Mutating a nanobody against a RelE/ParE family toxin

The target is a bacterial type II toxin-antitoxin system toxin of the RelE/ParE family: MDEEQADDEKPLRFVGSSREALRDFPESARKDAGIELYMVQKGEQPTDFKYMKSVGSGVYEIRVRGEDSDQYRVMYIAKHDEAVFVLHAFQKTSQETEQKDIDLARDRLKAVEEHVRQEQRAR

The starting nanobody, numbered sequentially along its chain: DVQLVESGGGLVQPGGSLRLSCAASESISSINAMAWYRQGPGEQRELVAVILARGGTYYADSVKGRFTISRDNAKNMVYLLMSNLRPEDTAVYYCNRYRATPWGQGTQVTVSS

Predicted starting complex, target first:
């Protein structure tokens, strides 16, 4: 009888079009974002991040730069045992995160939380 | 401030090997990610390799299969083992916490054809 081996690396799940959005980052920003997400999957703190209270509890934003100092962001939630969920990836073009990006992340967070609740019931 | 001192660079023939060392003035056991970067003549600094506290690694495509990053938390050391060196690996190599500033003096690696 094989016991399922405990994995101390959480799977990474992309919500909506967030995978495509991350793939569209310039190569240096995409590589850094991938490494930062890998840290989160291993239960380690990212290098440069911000708590996103405006999106919801447990949501954080990884901050990376492109080659021309362009700023990129990856919003995620990792508090659920199932996975690290990537909610949104985008280029930041102003000092404040735009409301459209906050609203999109909120909608995707709702979907994640409903999914997690349904998975817990199905056990 | 954490002080990081790179060493082990030198002149090597193509196909040769070198091991770079990075000595930290403080414990690195709590530092999540340590990295090697390099800057060739007239080029921008580029990421070469990263090692996480729990052992995960990343390598730039140009060095995969030839370079190995490792860390020894007990000795406060980070290493870069470079094998099958090529002229394009010629650069000043820098050790740092991943994505941190400022930079040390680095250690020169020259691969002469």
């Amino acid at each position: 009888m094989d016991e399922e081996q405990a994995d101390d690396e959480k799977p990474l799940r992309f919500v909506g079009s967030s995978r495509e959005a991350l793939r569209d980052f310039p190569e240096s920003a995409r590589k850094d974002a991938g490494i930062e997400l890998y840290m989160v999957q291993k239960g380690e703190q990212p290098t440069d991040f911000k708590y996103m209270k405006s999106v919801g509890s447990g949501v954080y934003e990884i901050r990376v730069r492109g080659e021309d100092s362009d700023q990129y962001r990856v919003m995620y939630i990792a508090k659920h045992d199932e996975a690290v969920f990537v909610l949104h990836a985008f280029q930041k073009t102003s000092q404040e995160t735009e409301q459209k990006d906050i609203d999109l992340a909120r909608d995707r967070l709702k979907a994640v939380e409903e999914h997690v609740r349904q998975e817990q019931r199905a056990r | 401030d954490v002080q990081l001192v790179e060493s082990g660079g030198g002149l090597v023939q193509p196909g040769g090997s070198l091991r770079l060392s990075c000595a930290a003035s403080e414990s690195i056991s709590s530092i999540n990610a340590m990295a090697w970067y390099r800057q060739g003549p007239g080029e921008q600094r580029e990421l070469v390799a990263v090692i996480l506290a729990r052992g995960g690694t990343y390598y730039a495509d140009s060095v995969k299969g030839r370079f190995t990053i490792s860390r020894d938390n007990a000795k406060n050391m980070v290493y870069l083992l470079m094998s099958n060196l090529r002229p394009e690996d010629t650069a000043v190599y820098y050790c740092n916490r991943y994505r941190a500033t400022p930079w040390g003096q680095g250690t020169q690696v020259t691969v002469s054809s």

Every structure and binding outcome here is a computed prediction, not a measurement.

1. Binder L52 rests against target Y38 and M39, while binder R54 hydrogen-bonds to target E44 and the K42 backbone. Does L52F with R54N raise, lower or preserve predicted binding? It lowers it, so the starting design remains the reference. F52 adds target I35, but N54 only leans on E44, without either hydrogen bond. Those losses may outweigh the ring's extra contact.

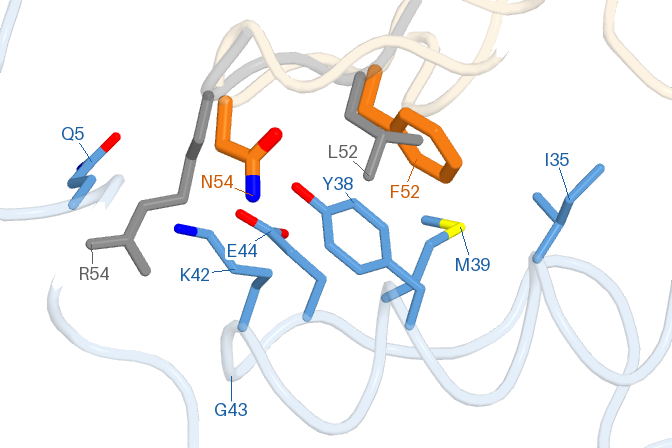
R54N and L52F near target I35, Y38, M39, K42 and E44, with old side chains gray, new ones orange and target residues blue. These views use one predicted model apiece and draw its polar contacts as dashes; some don't hold up in repeat predictions, and the text doesn't count them.

2. Binder N32 hydrogen-bonds to the target's Q45 backbone, and binder Y58 touches target I35. Briefly, what do N32I and Y58F do to predicted binding? They impair it. F58 spreads across target M1, E3, I35 and Y38, but I32 only grazes the target. Isoleucine's side chain cannot hydrogen-bond, which is the likelier cost.

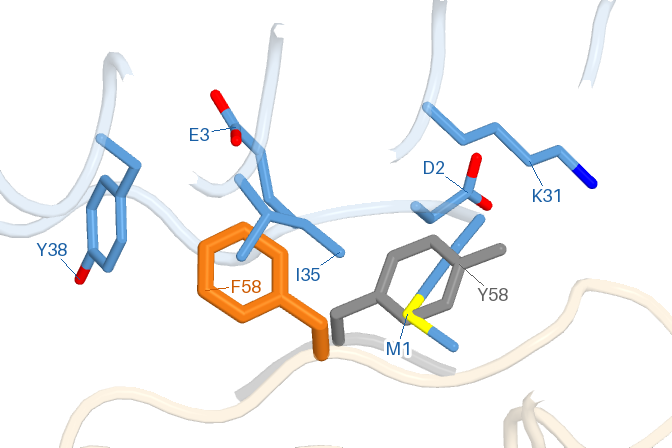
Y58F near target M1, E3, I35 and Y38.

3. What are N32D and L52S likely to do to binding, given that the old residues meet the target's Q45 backbone and its Y38 and M39, respectively? Likely diminish it greatly. No reliable complex is predicted. Aspartate brings negative charge near target E44, and serine gives up hydrophobic bulk; either could be responsible.

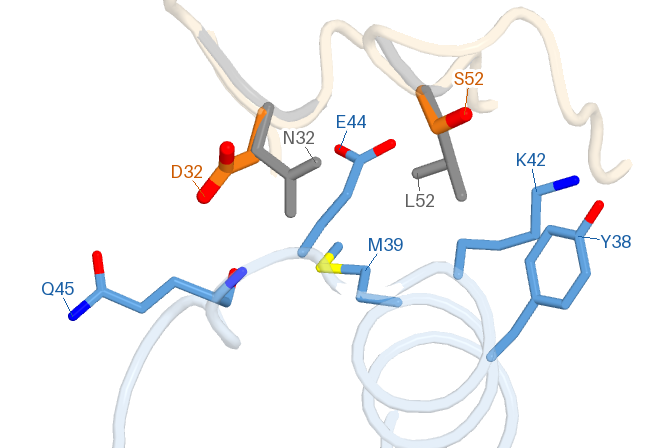
L52S and N32D laid onto the reference pose, near target Y38, M39, E44 and Q45.

4. Binder Y58 and Y98 both touch target I35, and Y98 also contacts M39 and hydrogen-bonds to target D32. Is Y58F with Y98F predicted to be affinity-enhancing, affinity-reducing or neutral? Roughly neutral, and the reference stays. Both rings keep I35. F98 loses the hydrogen bond, but binder R99 gains a salt bridge to target D32, perhaps compensating. Neither hydroxyl seems essential.

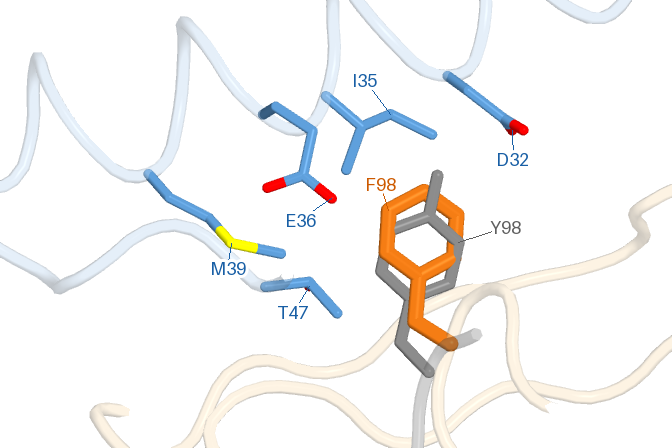
Y98F near target D32, I35, E36 and M39.

5. Binder L52 lies against target Y38 and M39, and binder Y58 against I35. How should L52F with Y58T bind relative to the reference? Likely better, and this variant becomes the reference. The pose shifts: F52 meets target M39, E44 and T47, while T58 meets I35, Y38 and M39. Binder G55 and G56 gain backbone hydrogen bonds to target E44, and binder N32 gains one to the P46 backbone. The closer fit to this target loop may explain the gain, though neither mutation can be credited alone.

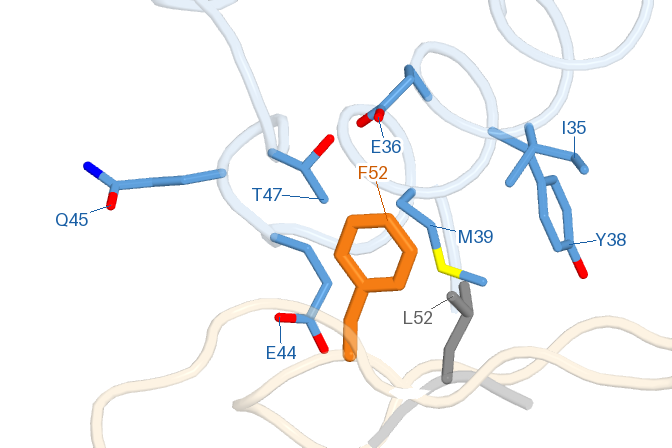
L52F near target M39, E44 and T47.

6. Binder F52 sits against target M39, E44 and T47, while binder T57 skims Y38, M39 and K42. Does F52R with T57M raise, lower or preserve predicted binding? It lowers it sharply, leaving no dependable pose. Arginine may be a poor substitute for a ring beside methionine, even with an acid nearby, though T57M could contribute.

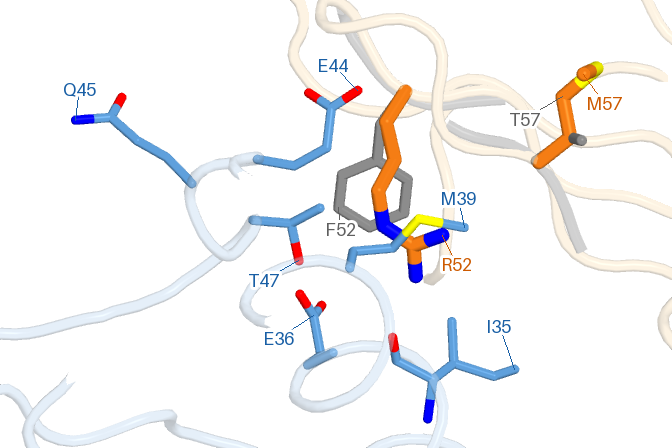
F52R and T57M laid onto the reference pose, near target M39, E44 and T47.

7. Binder G56 makes a backbone hydrogen bond to target E44, and binder T58 touches I35, Y38 and M39. In short, how do G56W and T58V affect predicted binding? Hardly at all, so the reference holds. In a shifted pose, W56 covers target Y38, M39 and K42 and hydrogen-bonds to E44, while V58 keeps I35 and Y38. Binder R54 gains a salt bridge to E44, but binder N32 loses its bonds to the Q45 and P46 backbone. Gains and losses plausibly cancel.

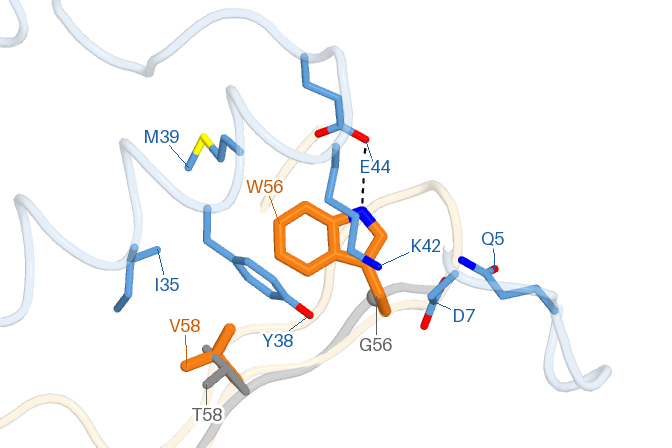
G56W and T58V near target I35, Y38, M39, K42 and E44, with the old binder laid onto the new pose.

8. Binder F52 contacts target M39, E44 and T47, and binder R99 forms a salt bridge with E36 and hydrogen bonds with T47 and the R63 backbone. What are F52W and R99S likely to do to binding? Likely weaken it severely. The model cannot place this variant with confidence. Serine lacks the reach and charge that suit this acidic patch, and tryptophan may crowd position 52.

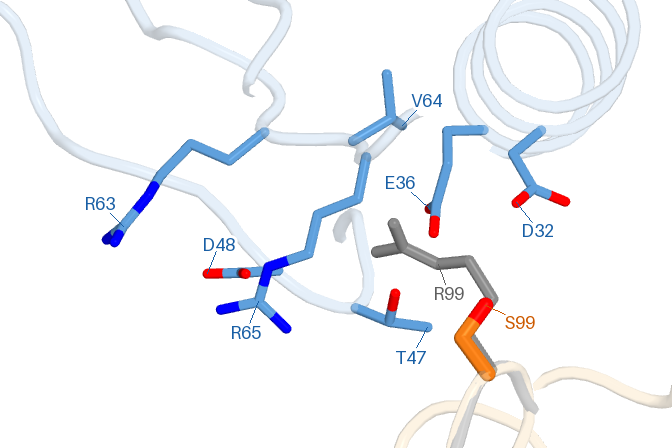
R99S laid onto the reference pose, near target D32, E36, T47 and R63.

9. Binder A33 just brushes target T47, while binder R54 lies along E44, hydrogen-bonding to it and to the G43 backbone. Would A33G with R54D be classed as affinity-enhancing, affinity-reducing or neutral? Strongly affinity-reducing, by prediction, with no settled pose. Aspartate probably repels target E44, and glycine may loosen the binder's CDR1 loop.

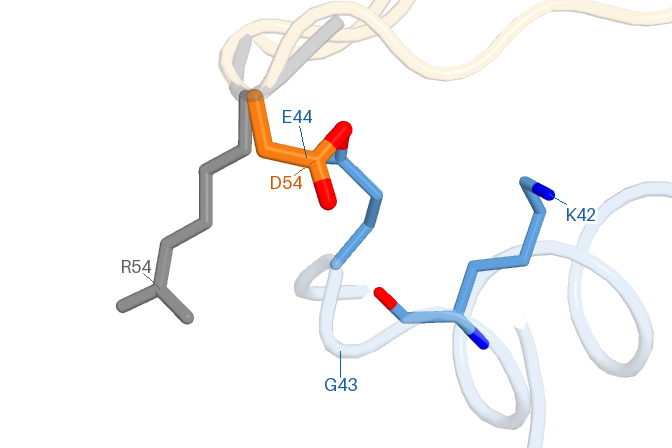
R54D laid onto the reference pose, near target K42, G43 and E44.

10. Binder F52 and G56 both meet target E44, the ring also touching M39 and T47. What is expected of F52Y with G56Q against the reference? Likely much weaker binding, and no trustworthy complex emerges. Position 56 has accommodated tryptophan, so suspicion leans toward tyrosine's added hydroxyl, but the earlier contacts do not settle it.

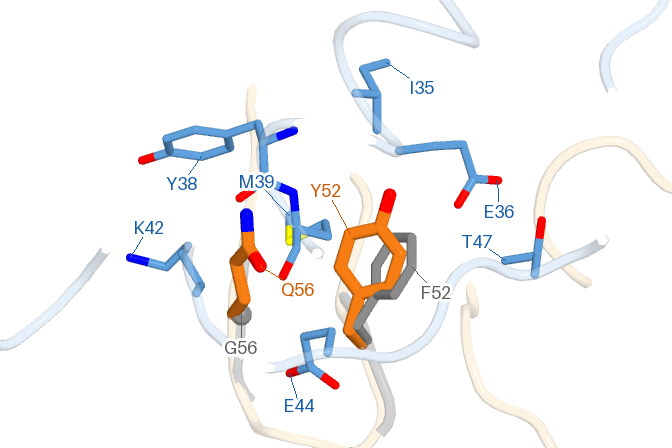
F52Y and G56Q laid onto the reference pose, near target M39, K42, E44 and T47.

11. Binder N32 hydrogen-bonds to the target's Q45 and P46 backbone, and the backbone of binder G55 to E44. Does N32I with G55R raise, lower or preserve predicted binding? It lowers it greatly, and the binder's placement becomes uncertain. Isoleucine again removes a polar side chain, while arginine may distort a turn that relies on glycine's flexibility.

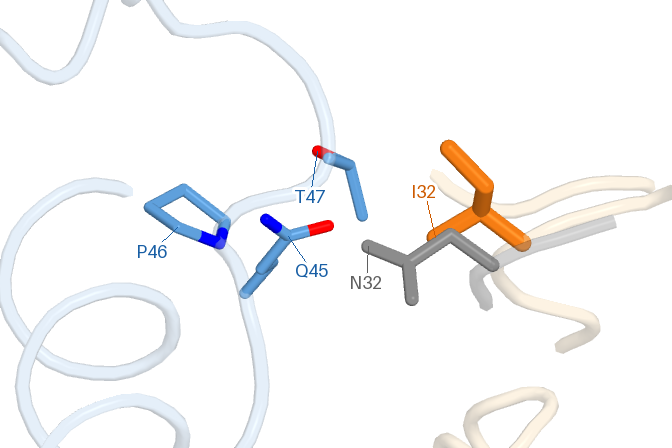
N32I near target Q45, P46 and T47.

12. Binder R54 holds target G43 and E44, while binder Y98 touches I35 and hydrogen-bonds to target D32. Briefly, what do R54S and Y98W mean for predicted binding? They impair it badly, with no convincing pose. Serine cannot lie along E44 as arginine does, and tryptophan may be too broad against the target helix.

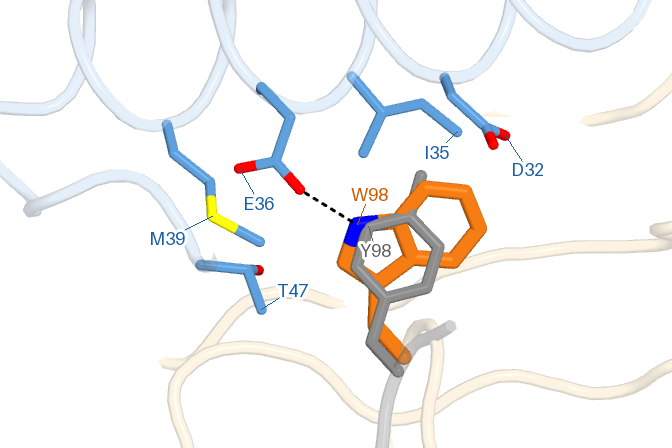
Y98W near target D32, I35, E36 and M39.

13. What are F52N and Y98L likely to do to binding, when the first ring contacts target M39, E44 and T47 and the second target D32 and I35? Likely diminish it steeply. No reliable arrangement is found. Removing both aromatic faces probably costs too much packing, though their shares cannot be separated.

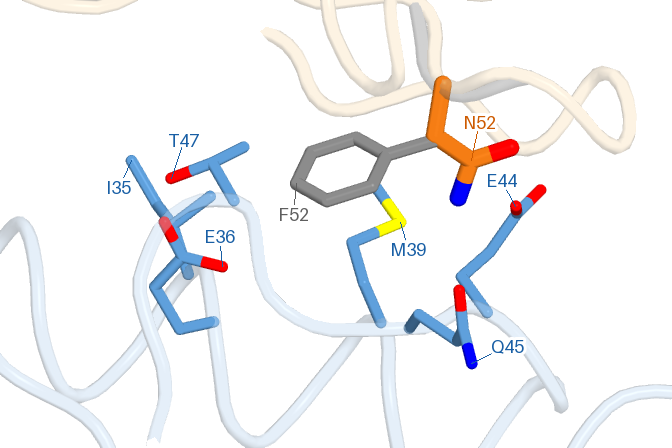
F52N laid onto the reference pose, near target M39, E44 and T47.

14. Binder G56 bonds to target E44 through its backbone, and binder T58 touches I35, Y38 and M39. Is G56S with T58F predicted to be affinity-enhancing, affinity-reducing or neutral? Affinity-enhancing, and both mutations enter the reference. S56 keeps the backbone bond, adds a side-chain hydrogen bond to E44 and touches target M39 and K42. F58 contacts only I35. The small hydroxyl donor is the more plausible source of the gain, although it is not tested alone.

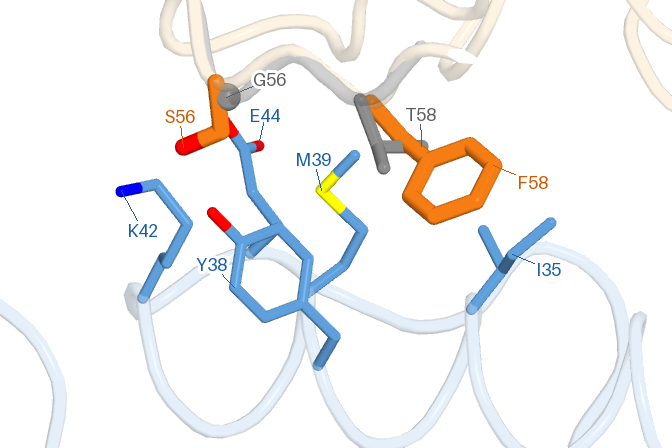
G56S and T58F near target I35, M39, K42 and E44.

15. Binder F52 still meets target M39, E44 and T47, and binder Y98 meets target D32 and I35. How is F52K with Y98K expected to compare with the reference? Likely far worse, with no credible pose. Despite the nearby acids, flexible charged lysines probably cannot replace rings against M39 and I35.

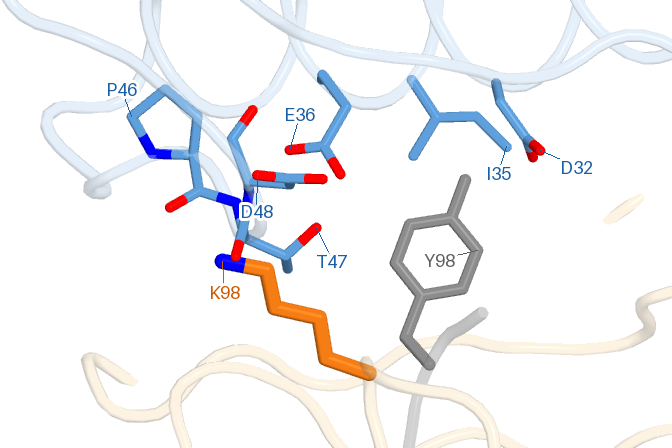
Y98K laid onto the reference pose, near target D32, I35 and E36.

16. Binder N32 hydrogen-bonds to the target's Q45 backbone, and binder A53 only grazes E44. Does N32Q with A53Y raise, lower or preserve predicted binding? It raises it, and this variant becomes the reference. Q32 keeps the bond and also rests against target Q45 and T47, while Y53 remains marginal. The longer amide may account for the gain; the contacts show no clear role for the tyrosine.

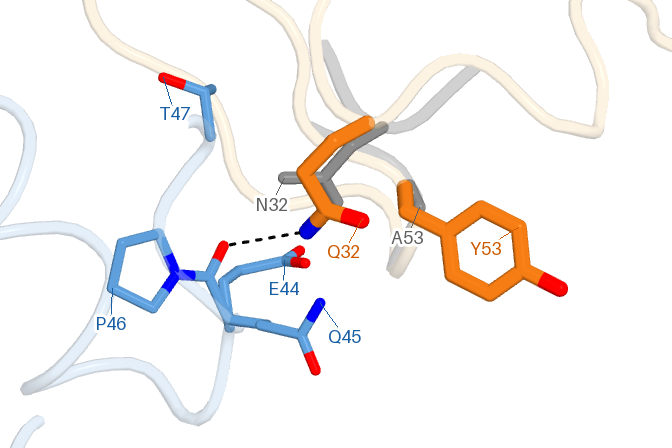
N32Q and A53Y near target E44, Q45, P46 and T47.

The best design carries N32Q, L52F, A53Y, G56S and Y58F, and is predicted to bind far better than the start, with a confidently modelled interface: DVQLVESGGGLVQPGGSLRLSCAASESISSIQAMAWYRQGPGEQRELVAVIFYRGSTFYADSVKGRFTISRDNAKNMVYLLMSNLRPEDTAVYYCNRYRATPWGQGTQVTVSS

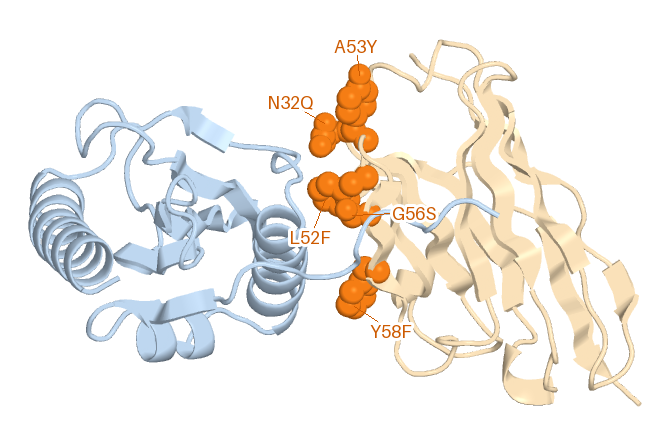
The final complex, with the target pale blue, the binder pale orange and side chains that differ from the start as orange spheres.

What does this target want from a binder? The predictions favor a grip on its E44 loop and adjoining helix. For the loop, that means an amide at binder position 32 to bond with the Q45 backbone, and R54, G55 and a small hydroxyl at 56 around target E44. For the helix, it means phenylalanine at binder 52 against M39 and a tyrosine or phenylalanine ring at 98 against I35. Binder 58 also touches I35 but accepts several uncharged side chains. Binder R99 supplies the positive charge and reach for target E36, T47 and the R63 backbone.

The predictions disfavor isoleucine at binder 32, acids at 32 or 54, shortening either arginine, and replacing G55. They also disfavor polar, charged or larger residues at 52, and tryptophan, leucine or lysine at 98. Because every mutation comes with a partner, each of these preferences is an inference.